The target is diadenosine hexaphosphate hydrolase.

Target sequence: MIVRRCAGGVVFYANKVLIVKNDRGEWTLPKGKINEDEFQHESAVLRVKEEAGVDATVIETAGDTMYEFFSRSRQKEICNAVMWYIMETETTEYILNDDLIDGGFYKVKEALDMLTHSKEKSLVDISYKKYKDLKKQIVEGNATV

Starting antibody Fv, numbered sequentially along each chain: VH: QVQLQESGPGLVKPSETLSLTCTVSGFSVSRAWWHWVRQAPGKGLEWLGVIIIFGRTYYNTPFTSRLTISVDTSKNQFSLKLSSVTAADTAVYYCAREFGNAFRHWGQGTLVTVSS VL: EIVLTQSPDFQSVTPKEKVTITCRASQSVSKRLHWYQQKPDQSPKLLIKYATTLQSGIPSRFSGSGSGTDFTLTINSLEAEDAATYYCQQSKNYPRTFGQGTKLEIK

All structures and binding outcomes here are computed predictions, with no measured affinities behind them.

## Variant 1

In the heavy chain (H:), H:Ile52 rests against target Leu46, while H:Glu98 forms a salt bridge with target Lys49 near the like-charged Asp55. What follows from H:p.Ile52His with H:p.Glu98Met?

Predicted binding is greatly reduced, and the starting design stays. No reliable bound structure emerges. Losing the hydrophobic contact, the charge pair or both could be responsible.

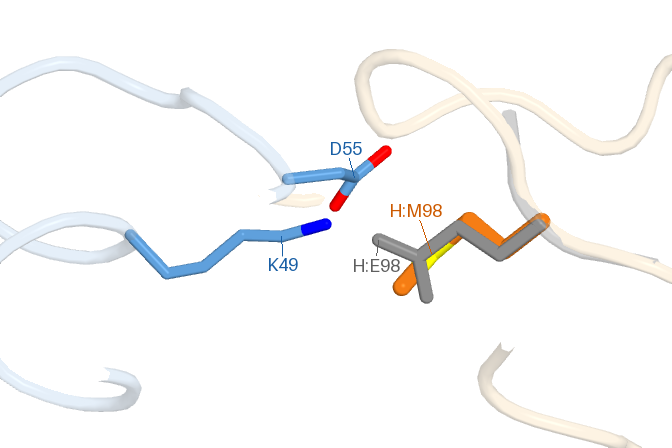
H:p.Glu98Met is overlaid on the earlier pose near target Lys49 and Asp55, with the old side chain gray, the new orange and target residues blue. Here and below, any dashes link polar atoms that lie close in one sampled model; the discussion ignores those that don't recur across predictions.

## Variant 2

H:Ala102, in CDR-H3, makes no consistent target contact. How does H:p.Ala102Tyr fare?

Predicted binding is improved, and the swap is kept. The tyrosine hydrogen-bonds to and lies against target Glu93, which L:Tyr50 of the light chain (L:) now also touches. The longer side chain probably spans a gap that alanine cannot.

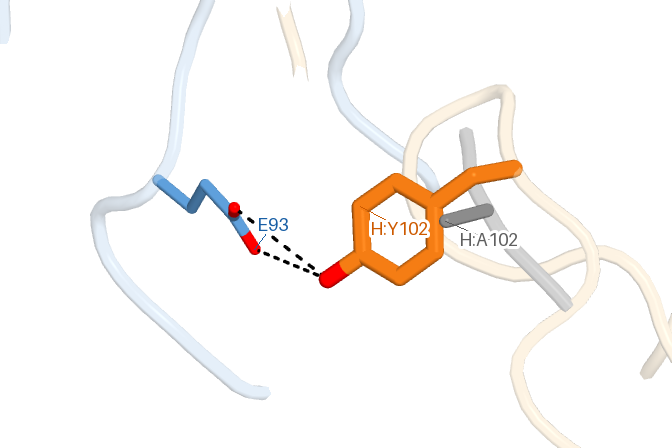
H:p.Ala102Tyr is shown beside target Glu93.

## Variant 3

L:Ser30, in CDR-L1, hydrogen-bonds to target Asp98. What does L:p.Ser30Tyr do?

The swap sharply reduces predicted binding and is dropped. With no dependable model of the complex, the cause remains unclear.

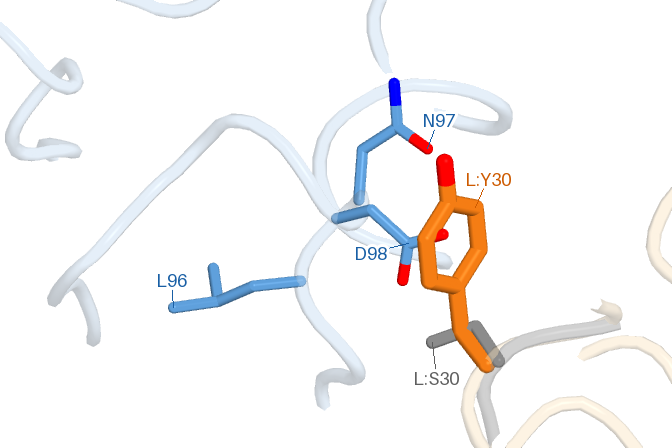
L:p.Ser30Tyr is overlaid on the earlier pose near target Leu96, Asn97 and Asp98.

## Variant 4

H:Arg31 in CDR-H1 grazes target Thr57, and H:Asn101 in CDR-H3 brushes target Lys49 and Gly53. What comes of H:p.Arg31Ala with H:p.Asn101Tyr?

Predicted binding is greatly reduced, so neither is kept. The antibody cannot be placed reliably. Tyrosine may crowd the interface, or removing arginine may weaken attraction to this acidic surface.

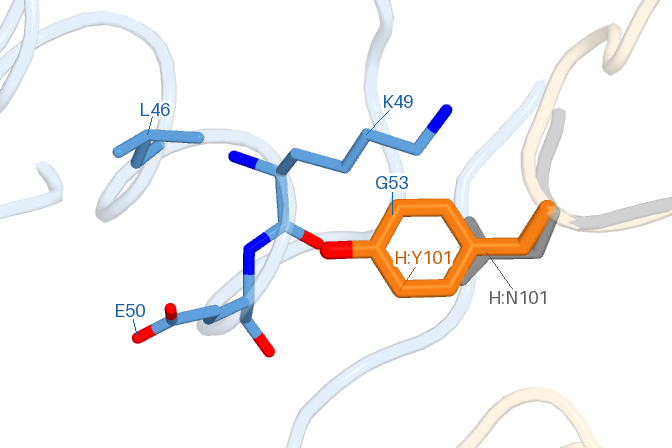
H:p.Asn101Tyr is overlaid on the earlier pose near target Leu46, Lys49, Glu50 and Gly53.

## Variant 5

In CDR-H3, H:Phe99 lies against target Glu90 and Thr91, and the H:Gly100 backbone hydrogen-bonds to target Asp55. What happens with H:p.Phe99Gln and H:p.Gly100Ser?

Together they improve predicted binding, and both carry forward. Glutamine only skims target Asp55, Thr91 and Glu93, while the serine backbone bonds to both Lys49 and Asp55. L:Arg32 and L:Lys92 lose hydrogen bonds to target Lys49 and Asn97, respectively. The loop may settle more comfortably, but neither swap can be credited alone.

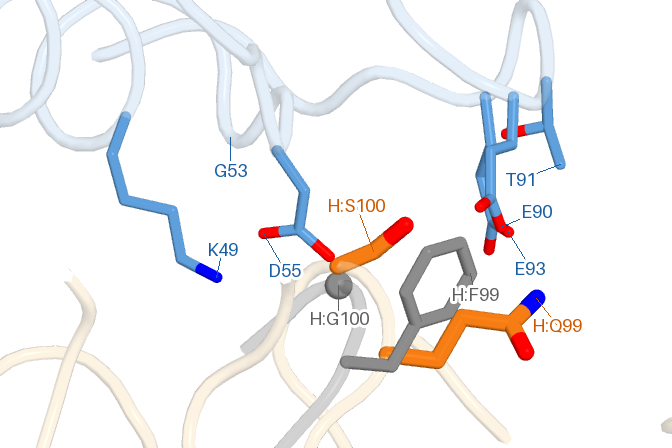
H:p.Phe99Gln and H:p.Gly100Ser appear with target Lys49, Asp55, Glu90, Thr91 and Glu93.

## Variant 6

H:Arg56, in CDR-H2, forms salt bridges with target Asp37 and Glu42 and hydrogen-bonds to the Asp37 backbone. L:Ser30 still bonds to target Asp98. How does H:p.Arg56Tyr with L:p.Ser30Tyr compare with the best design so far?

Predicted binding is essentially unchanged, and neither is adopted. H:Tyr56 keeps the backbone bond, hydrogen-bonds to target Glu42 and touches Leu46, perhaps offsetting the lost salt bridges. H:Phe27 and H:Phe54 lose contact with target Glu90 and His41, respectively. L:Tyr30 rests on target Asp98, so tyrosine can fit there in this setting.

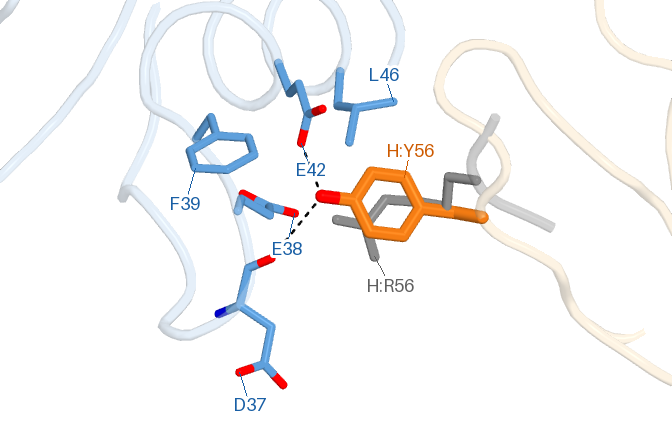
H:p.Arg56Tyr is shown near target Asp37, Glu42 and Leu46.

## Variant 7

H:Phe54, in CDR-H2, covers His41, Glu42 and Val45 on a target helix, beside the salt bridges of H:Arg56. What is the effect of H:p.Phe54Ile with H:p.Arg56Ile?

The pair leaves predicted binding about the same and is set aside. H:Ile54 touches target Glu42 and Val45, H:Ile56 touches Glu42 and Leu46, and H:Ser100 gains contact with target Glu93. Nonpolar packing may compensate for the missing charge pairs.

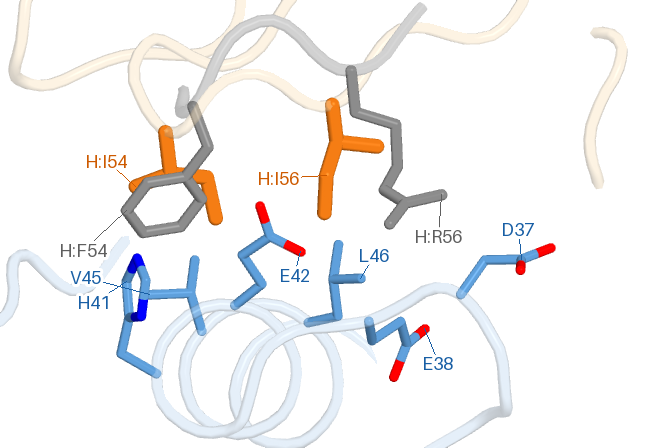
H:p.Phe54Ile and H:p.Arg56Ile appear with target Asp37, His41, Glu42, Val45 and Leu46.

## Variant 8

H:Phe54 sits on that helix, and the H:Ser100 backbone bonds to target Lys49 and Asp55. What do H:p.Phe54Trp and H:p.Ser100Gly do together?

Predicted binding is roughly unchanged, so the best design so far stands. Tryptophan touches the same residues as phenylalanine, and glycine keeps the backbone bonds. The larger ring seems to add little, and those bonds apparently need no serine side chain.

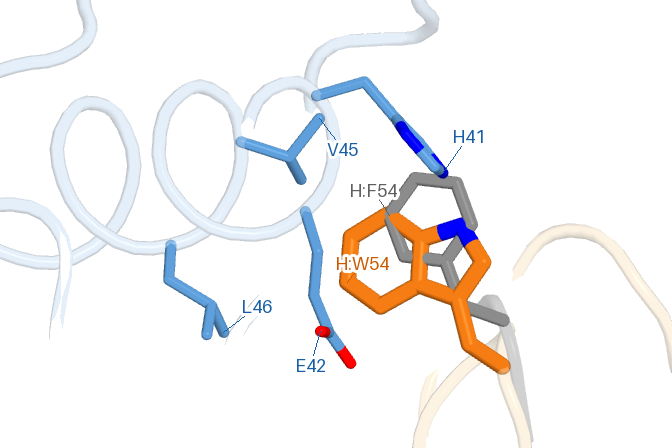
H:p.Phe54Trp is shown against target His41, Glu42, Val45 and Leu46.

## Variant 9

L:Arg32, in CDR-L1, leans on target Ile95 and hydrogen-bonds to its backbone. What results from L:p.Arg32Thr?

There is little change in predicted binding, and arginine stays. Threonine makes no lasting target contact, suggesting that the arginine's contacts bring little net benefit.

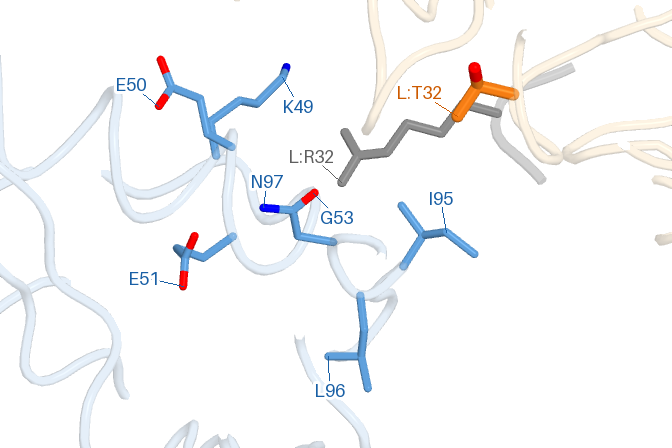
L:p.Arg32Thr is shown near target Lys49, Glu50 and Ile95.

## Variant 10

H:Arg56 still pairs with target Asp37 and Glu42. What does H:p.Arg56Thr do alone?

Predicted binding is severely reduced, and the swap is discarded. No trustworthy pose results. Threonine lacks the charge and may be too small to supply the substitute packing seen with tyrosine or isoleucine, although both of those came with another swap.

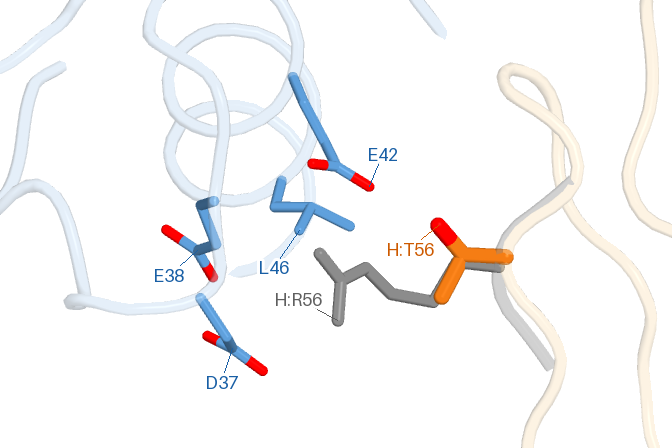
H:p.Arg56Thr is overlaid on the earlier pose near target Asp37, Glu42 and Leu46.

## Variant 11

In CDR-H3, H:Glu98 pairs with target Lys49, and H:Tyr102 bonds to target Glu93. How does H:p.Glu98Thr with H:p.Tyr102Ala turn out?

Predicted binding is greatly reduced, and neither is retained. The complex cannot be modelled with confidence. Undoing the earlier tyrosine gain probably contributes, and losing the salt bridge may too, but H:Glu98 has not been changed alone.

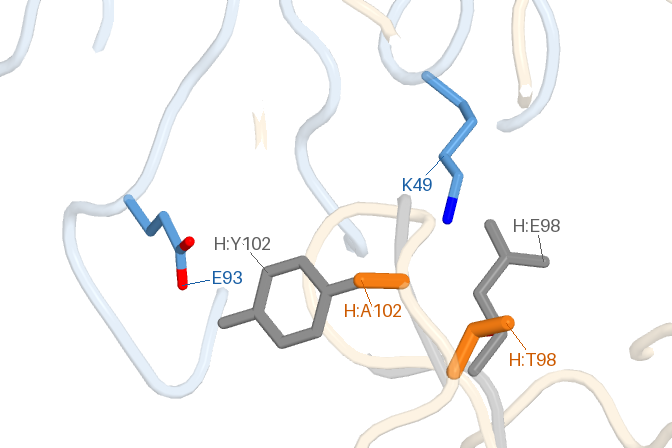
H:p.Glu98Thr and H:p.Tyr102Ala are overlaid on the earlier pose near target Lys49 and Glu93.

## Variant 12

H:Ser100 holds target Lys49 and Asp55 through its backbone. What follows from H:p.Ser100Asn?

Predicted binding is about unchanged, and serine remains. Asparagine keeps those bonds and adds others to target Thr91 and the Asp55 backbone, while H:Asn101 bonds to the target Gly53 backbone. However, L:Arg96 now approaches target Lys49. That repulsion, or the cost of stripping water from an amide, may cancel the gains.

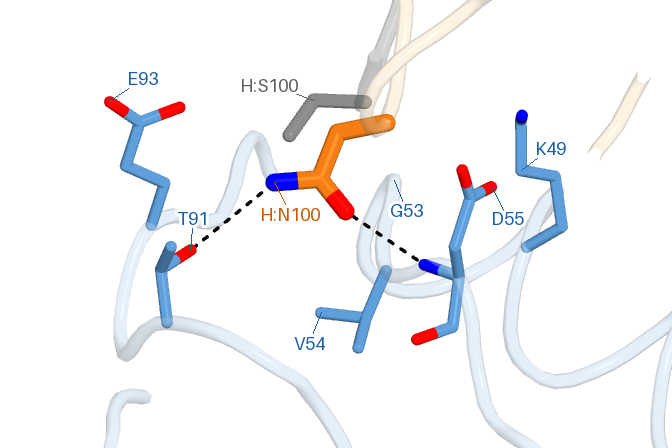
H:p.Ser100Asn appears with target Lys49, Gly53, Asp55 and Thr91.

## Variant 13

The H:Phe54 ring lies over target His41, Glu42 and Val45. What happens with H:p.Phe54Thr?

Predicted binding is improved, making this the best design so far. Threonine touches the same residues and adds a hydrogen bond to Glu42, so a small hydroxyl side chain probably suits this partly polar patch. Nearby, H:Ile53 shifts from target Val45 to Asp55 and Thr57, and H:Tyr58 replaces H:Trp33 against target Leu46. L:Lys92 loses its salt bridge to target Asp98.

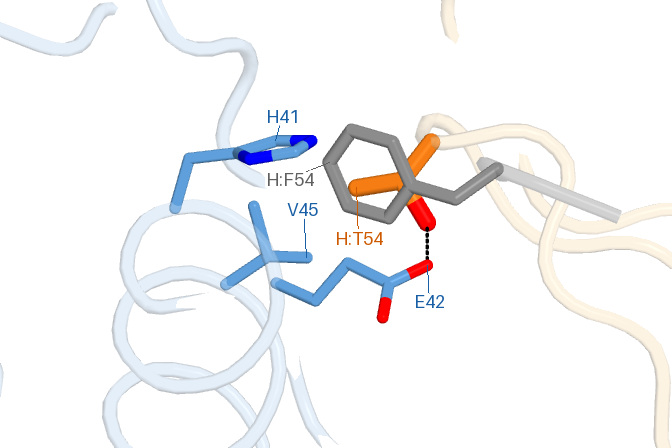
H:p.Phe54Thr is shown against target His41, Glu42 and Val45.

## Variant 14

H:Gln99 now hydrogen-bonds to target Glu93, while L:Pro95 in CDR-L3 has no persistent target contact. What comes of H:p.Gln99Ile with L:p.Pro95Thr?

The pair improves predicted binding and is kept. Isoleucine rests against target Glu93, while threonine still makes no regular contact. H:Arg31 gains packing with target Thr57, as does H:Asn101 with Ile95. L:Tyr94 bonds to the target Leu46 backbone, and H:Ser100 loses its bond to Lys49. Either swap might help by adjusting how the loops sit.

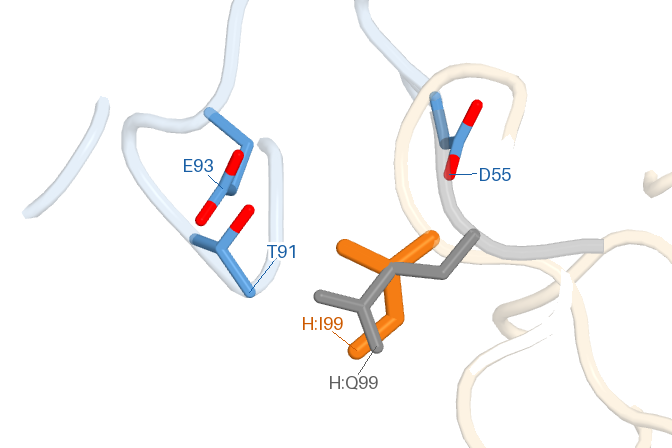
H:p.Gln99Ile appears with target Asp55, Thr91 and Glu93.

## What the predictions favor

The best design overall carries H:p.Phe54Thr, H:p.Phe99Ile, H:p.Gly100Ser, H:p.Ala102Tyr and L:p.Pro95Thr. Its predicted binding is greatly improved over the start, and its interface is confidently modelled.

Final sequence: VH: QVQLQESGPGLVKPSETLSLTCTVSGFSVSRAWWHWVRQAPGKGLEWLGVIIITGRTYYNTPFTSRLTISVDTSKNQFSLKLSSVTAADTAVYYCAREISNYFRHWGQGTLVTVSS VL: EIVLTQSPDFQSVTPKEKVTITCRASQSVSKRLHWYQQKPDQSPKLLIKYATTLQSGIPSRFSGSGSGTDFTLTINSLEAEDAATYYCQQSKNYTRTFGQGTKLEIK

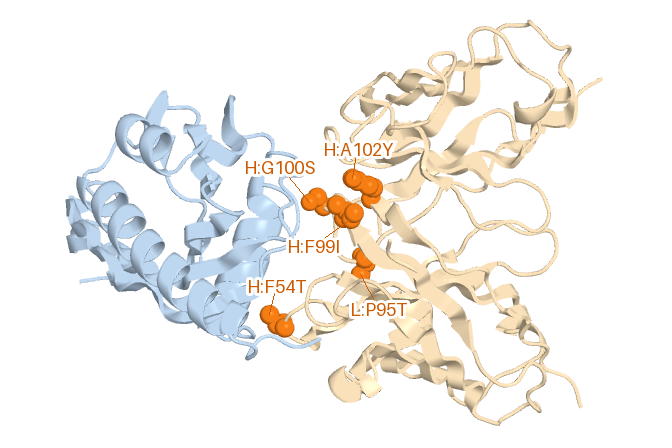
The whole final complex shows the target pale blue, the binder pale orange and side chains that differ from the start as orange spheres.

On this largely acidic site, the predictions most clearly favor hydroxyl groups that reach carboxylates: H:Thr54 to target Glu42 and H:Tyr102 to target Glu93. They support keeping H:Arg56 against target Asp37 and Glu42 and, less directly, H:Glu98 against target Lys49. H:Ile99 and L:Thr95 are favored as a pair, while position H:100 grips target Asp55 through its backbone with glycine, serine or asparagine.

The predictions argue against threonine at H:56 and against the paired swaps tried at H:52 with H:98, H:31 with H:101, and H:98 with H:102. Serine is the safer choice at L:30, facing target Asp98. Extra bulk at H:54 and extra hydrogen bonds at H:100 bring no evident predicted gain.